The target is a TonB C-terminal domain-containing protein from Microvirga, possibly a single domain of it: MFVLMGAIPAQALSKSEKTALVGILVAQIARCYSPAPGQTEAAIIKLHLERNGSVADLQVLEPQPNSETNQAVIQAAERAIRRCAHFEIPAKFGASYDLWKRVTIQLGR

The starting binder is a nanobody, numbered sequentially along its chain: DVQLVESGGGLVQPGGSLRLSCAASESIAGIPLMAWYRQGPGEQRELVAVISSKGVRHYADSVKGRFTISRDNAKNMVYLLMSNLRPEDTAVYYCNRLLGGPWGQGTQVTVSS

The site spans a target helix, from Lys15 to Ala30, the nearby Tyr33, and a strand and loop from Thr104 to Arg109. The binder meets the helix with its framework and all three CDR loops, while CDR2 also runs along the strand. All structures here, and all verdicts on whether a swap helps or harms binding, come from computation rather than measurement.

Round 1. The binder's Leu99, in CDR3, rests against Thr19 and Ala20 of the target helix. How does L99Y compare with the starting design?

Result: It comes out far behind in the prediction and has no reliable pose. Tyrosine's rigid ring may be too bulky to lie so close to the helix. The starting design remains the running best.

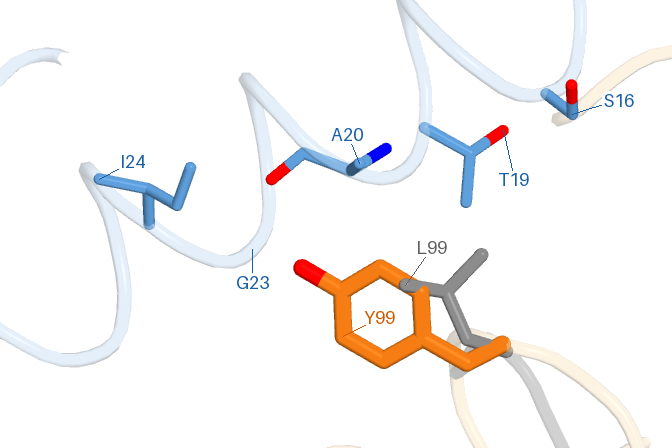
Close-up of L99Y near target Thr19, Ala20 and Gly23, with the old side chain gray, the new one orange and the target's residues blue. Only one of the repeated predictions is pictured each time, with dashes for its possible hydrogen bonds; a bond that most other predictions lack is treated as absent in the text.

Round 2. In CDR2, the binder's Val50 only grazes the target's Val22 and Val26. What does V50A do?

Result: The modelled interaction gets much weaker, with no dependable placement. Despite its light contact, valine may fill space between the partners or support neighboring binder side chains. Val50 stays.

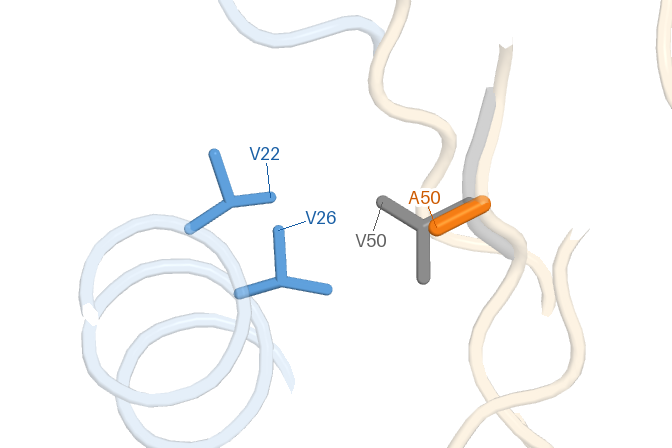
Close-up of V50A with target Val22 and Val26.

Round 3. The binder's Val56, in CDR2, nestles among target Val26, Ile29, Ala30, Tyr33 and Leu107. How does V56A fare?

Result: By the model, it is far less likely to bind, and its position is uncertain. Alanine probably leaves this hydrophobic pocket between helix and strand underfilled. The swap is dropped.

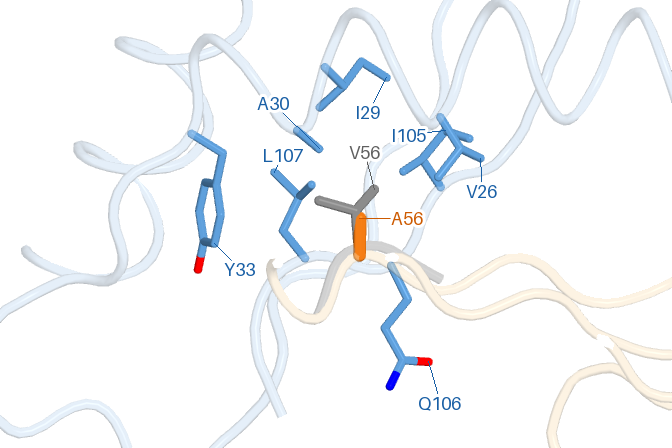
Close-up of V56A with target Val26, Ile29, Ala30, Tyr33 and Leu107.

Round 4. Tyr59, in the binder's CDR2, brushes the target's Gln106. What follows from Y59P?

Result: The variant is far inferior by the score and lacks a trustworthy pose. Proline removes the aromatic ring and restricts the backbone, either of which could disturb the segment beside the target strand. Tyr59 is kept.

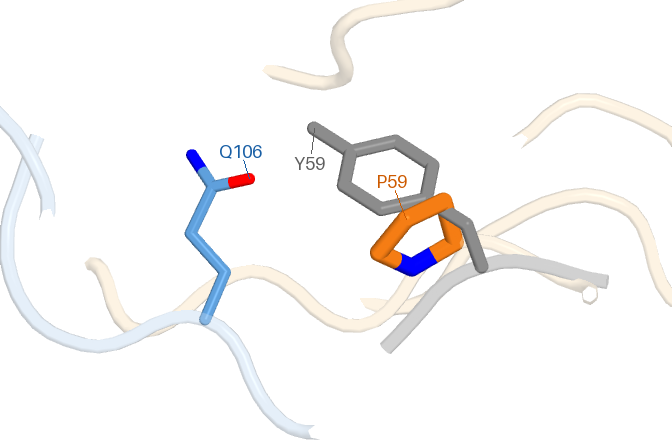
Close-up of Y59P with target Gln106.

Round 5. The binder's Ser52, also in CDR2, makes only faint contact with target Val26 and Ala30. What is the effect of S52N?

Result: The prediction puts it far behind, without a settled binding position. Asparagine's polar amide may be a poor match for this nonpolar patch. Ser52 remains.

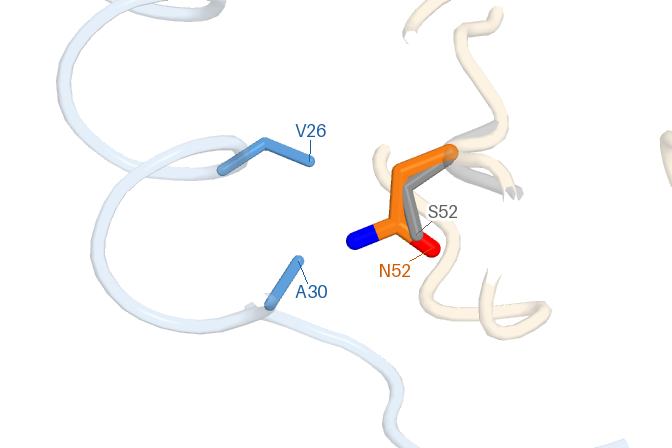
Close-up of S52N with target Val26 and Ala30.

Round 6. In CDR3, the binder's Leu98 leans on the target's Thr19. How does L98R compare?

Result: The modelled interaction weakens greatly, and no convincing complex emerges. Arginine replaces a compact hydrophobic group with a long cation, which the target's nearby Lys18 may repel. The running best is unchanged.

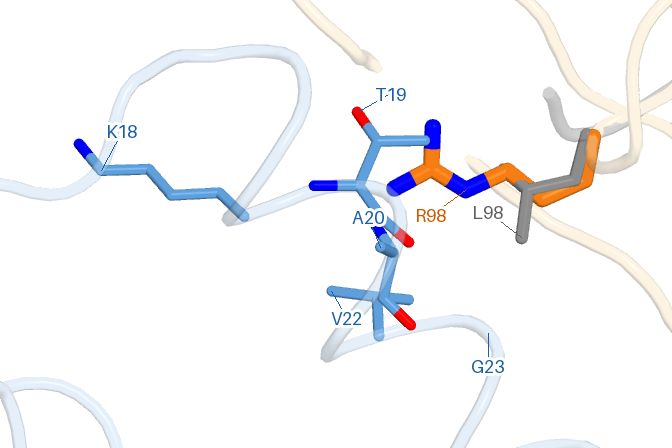
Close-up of L98R with target Lys18, Thr19 and Val22.

Round 7. The binder's Tyr59 lies in light contact with target Gln106. What happens with Y59K?

Result: It comes out behind in the prediction. The binder adopts a different pose, in which Lys59 has no consistent contact with the target. Since lysine and proline both lose ground, the tyrosine ring may help hold this region in place, and it is retained.

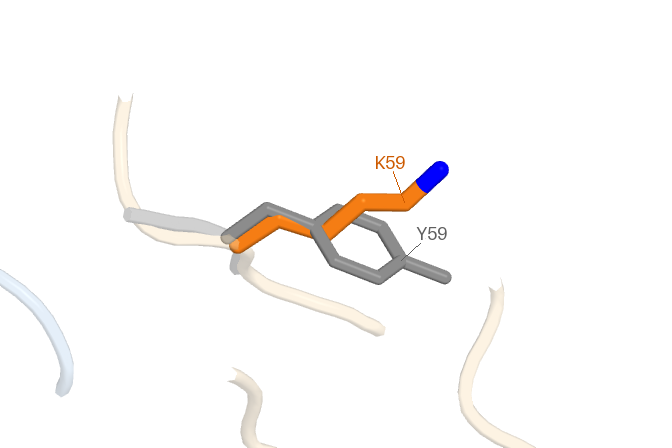
Close-up of Y59K, with no target residues drawn.

Round 8. The binder's Arg57, in CDR2, forms a backbone-to-backbone hydrogen bond with target Gln106. It also lies against Gln106 and Arg109 and hydrogen-bonds to the backbone of Gly108 and Arg109. How does R57A do?

Result: It is much less likely to bind, by the model, which cannot place it reliably. Alanine could still pair through its backbone, so the loss probably reflects the missing long, charged side chain. Arg57 stays.

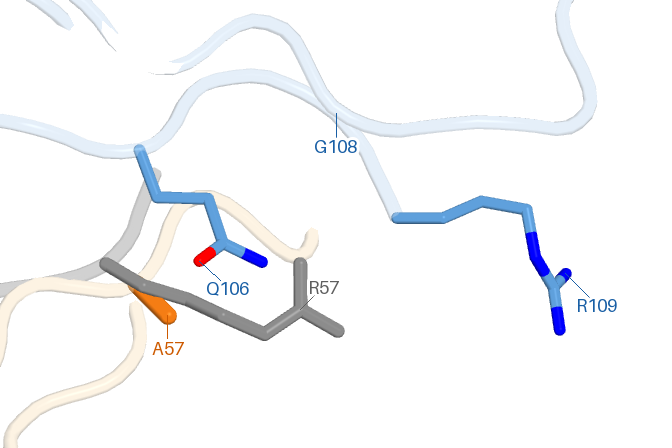
Close-up of R57A with target Gln106, Gly108 and Arg109.

Round 9. His58, in the binder's CDR2, sits against Val22 of the target helix and Ile105 of the strand. What does H58R bring?

Result: By the score it is far inferior, and its pose is unresolved. Burying a positive charge among these hydrophobic residues is probably costly. The swap is discarded.

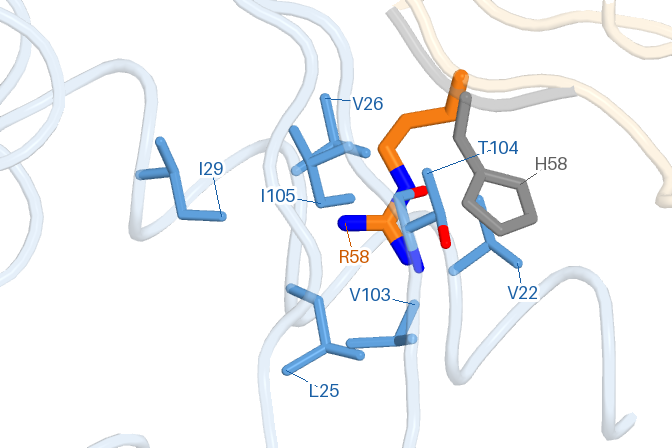
Close-up of H58R with target Val22, Leu25, Val26 and Ile105.

Round 10. At the same binder position, where histidine touches target Val22 and Ile105, how does H58F fare?

Result: The modelled interaction gets stronger. Phe58 keeps both contacts, and the binder's Val50 now presses against Val22. A nonpolar ring likely suits this greasy groove better than polar histidine or charged arginine. The H58F design becomes the running best.

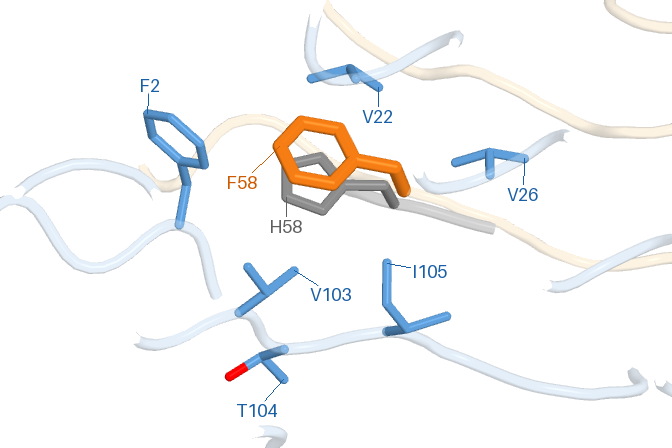
Close-up of H58F with target Val22, Val26 and Ile105.

Round 11. The binder's Lys54, in CDR2, skims the target's Ala30 and Tyr33. How does K54Y compare with the running best?

Result: It falls far behind in the prediction, with no dependable pose. Such light original contacts do not explain so large a loss. Lys54 is kept.

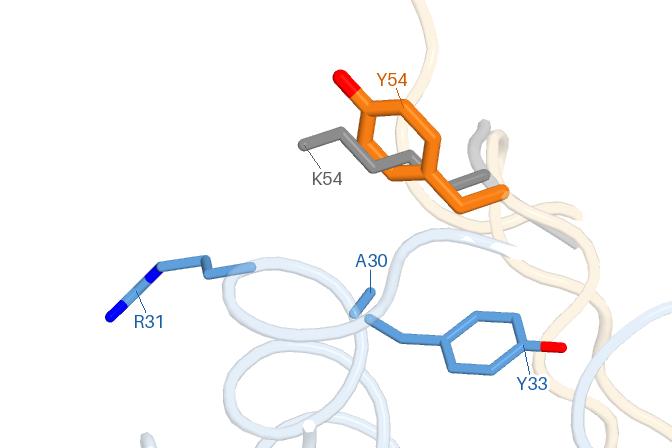
Close-up of K54Y with target Ala30, Arg31 and Tyr33.

Round 12. The binder's Arg57 pairs with target Gln106 and reaches the backbone of Gly108 and Arg109. What does R57D do?

Result: The model finds it far less likely to bind and offers no firm placement. Although aspartate might seem a partner for Arg109, it is short and cannot donate side-chain hydrogen bonds to backbone carbonyls, which may matter more. It is not carried forward.

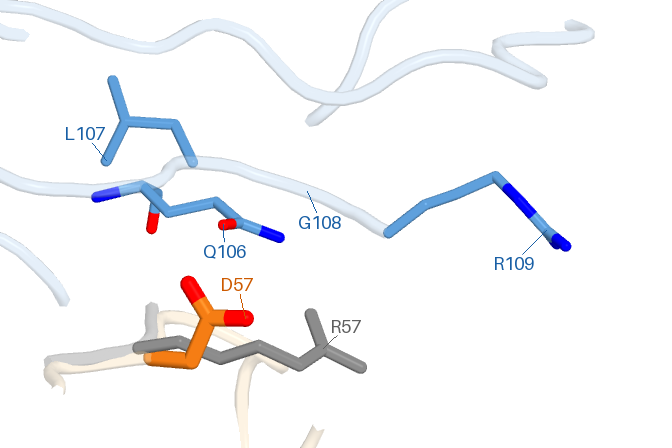
Close-up of R57D with target Gln106, Gly108 and Arg109.

Round 13. With the binder's Arg57 still lying along target Gln106 and Arg109, what is the effect of R57T?

Result: The modelled interaction is much weaker and the pose uncertain. Threonine generally suits strands, but it probably lacks the reach and charge useful here. The running best stands.

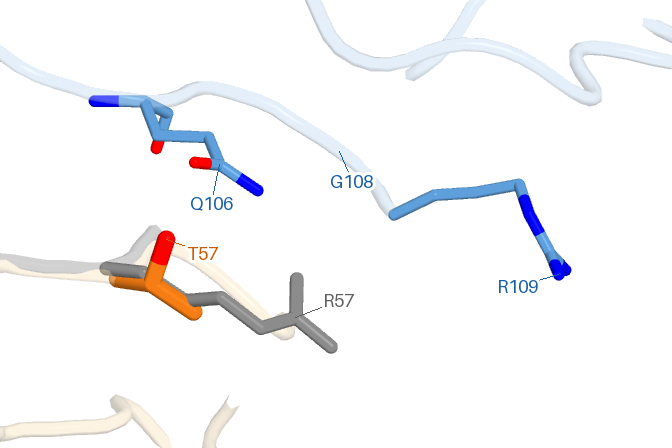
Close-up of R57T with target Gln106, Gly108 and Arg109.

Round 14. Starting from those same contacts of Arg57 with target Gln106, Gly108 and Arg109, how does R57K do?

Result: It comes out ahead in the prediction. Lys57 keeps the backbone pairing and packing with Gln106 and the hydrogen bond to Arg109's backbone, but gives up the Gly108 bond and the packing against Arg109. A long, positive side chain seems to be what this position needs, though the contacts do not explain lysine's edge over arginine. R57K joins H58F in the running best.

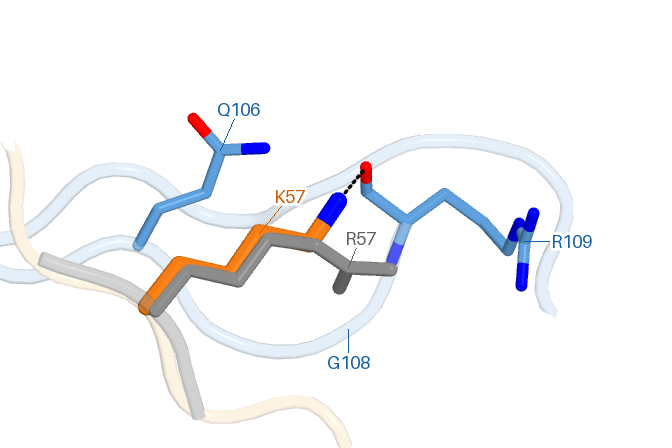
Close-up of R57K with target Gln106, Gly108 and Arg109.

Round 15. The binder's Val56 occupies the pocket formed by target Val26, Ile29, Ala30, Tyr33 and Leu107. What follows from V56I?

Result: The variant is far inferior by the score, with no trustworthy pose. Isoleucine adds just one carbon, so this loss, together with alanine's, suggests a pocket closely fitted to valine. Val56 remains.

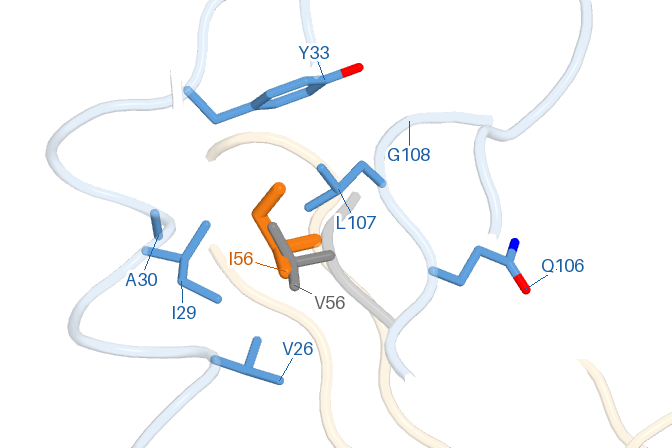
Close-up of V56I with target Val26, Ile29, Ala30, Tyr33 and Leu107.

Round 16. In CDR1, the binder's Leu33 covers Gly23 and Val26 of the target helix. How does L33E fare?

Result: Binding becomes far less likely, by the model, and no settled complex appears. Glutamate would probably have to shed water against a surface that offers no compensating charge. The swap is dropped.

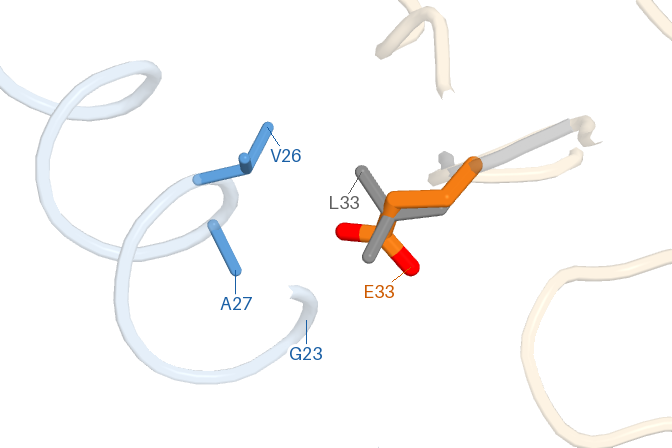
Close-up of L33E with target Gly23, Val26 and Ala27.

Round 17. The binder's Ser52 is just within reach of target Val26 and Ala30. What happens with S52H?

Result: The modelled interaction gets much stronger. His52 lies firmly against both residues. Elsewhere, the binder's Tyr59 settles onto Gln106, while its Tyr37 loses contact with Thr19. Histidine's flat ring probably covers this patch in a way that neither small serine nor asparagine's amide can. The running best now carries H58F, R57K and S52H.

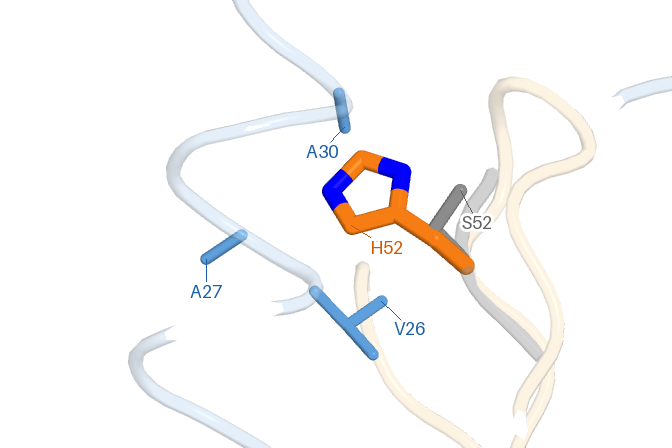
Close-up of S52H with target Val26, Ala27 and Ala30.

Round 18. In the running best, the binder's Lys57 rests on target Gln106 and pairs with it backbone to backbone. What does K57E do?

Result: The prediction places it far behind, without a reliable pose. Glutamate has more reach than aspartate yet also loses heavily, which suggests that positive charge matters along with length. Lys57 stays.

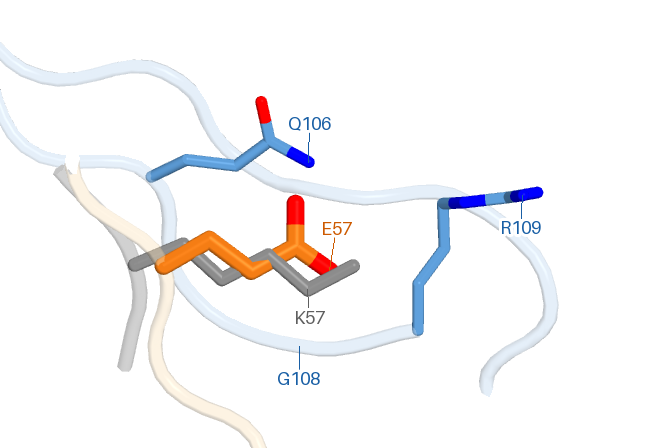
Close-up of K57E with target Gln106, Gly108 and Arg109.

Round 19. The binder's Val56 is surrounded by target Val26, Ile29, Ala30, Tyr33 and Leu107. How does V56D compare?

Result: It is far inferior by the score, and the model cannot place it with confidence. Aspartate is near valine in size but would likely bury a charge in a hydrophobic pocket. The running best is unchanged.

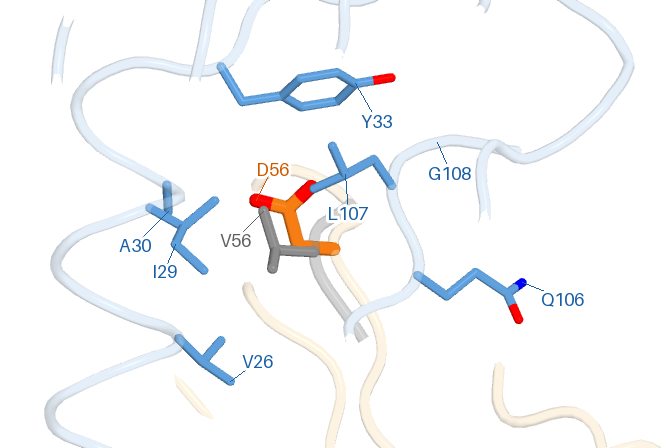
Close-up of V56D with target Val26, Ile29, Ala30, Tyr33 and Leu107.

The best design overall carries S52H, R57K and H58F, has a confidently predicted interface, and comes out far ahead of the start in the prediction: DVQLVESGGGLVQPGGSLRLSCAASESIAGIPLMAWYRQGPGEQRELVAVIHSKGVKFYADSVKGRFTISRDNAKNMVYLLMSNLRPEDTAVYYCNRLLGGPWGQGTQVTVSS

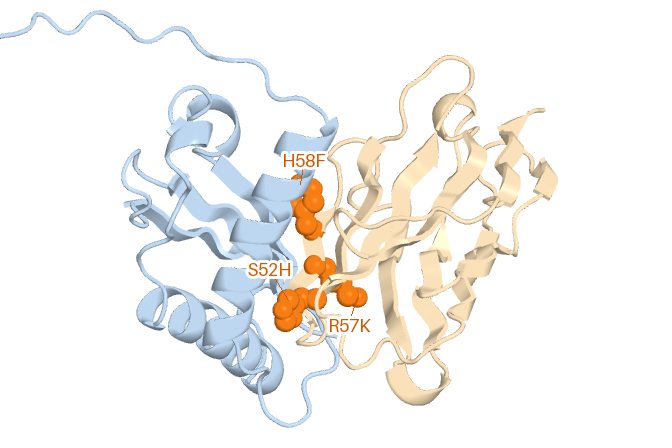
The whole final complex, with the target pale blue, the binder pale orange and the side chains from S52H, R57K and H58F as orange spheres.

The predictions favor a binder whose CDR2 fits closely between the target's helix and strand. Binder position 56 does best with valine, in the pocket of Val26, Ile29, Ala30, Tyr33 and Leu107. Position 58 favors a nonpolar ring, phenylalanine, against Val22, and position 52 favors histidine over Val26 and Ala30. Position 57 calls for a long, positive side chain, preferably lysine. Its backbone pairs with target Gln106, as that of the binder's Gly55 does with Gly108.

Around this core, the predictions favor keeping the binder's Leu33, Val50, Leu98 and Leu99 as aliphatic cover for the helix, along with Lys54 beside Ala30 and Tyr59 beside Gln106. The framework adds Leu47 on Thr19 and Val22, Lys64 on Thr104, and Gln44 and Glu46 on Lys15, the latter through a salt bridge, though none of these was varied.

The modelled results argue against charges on the hydrophobic face, a change of size at 56, short or acidic residues at 57, asparagine at 52, and tyrosine at 54 or 99. They also caution against treating a lightly touching residue as free to change, since swaps at such positions bring both heavy predicted losses and the largest predicted gain.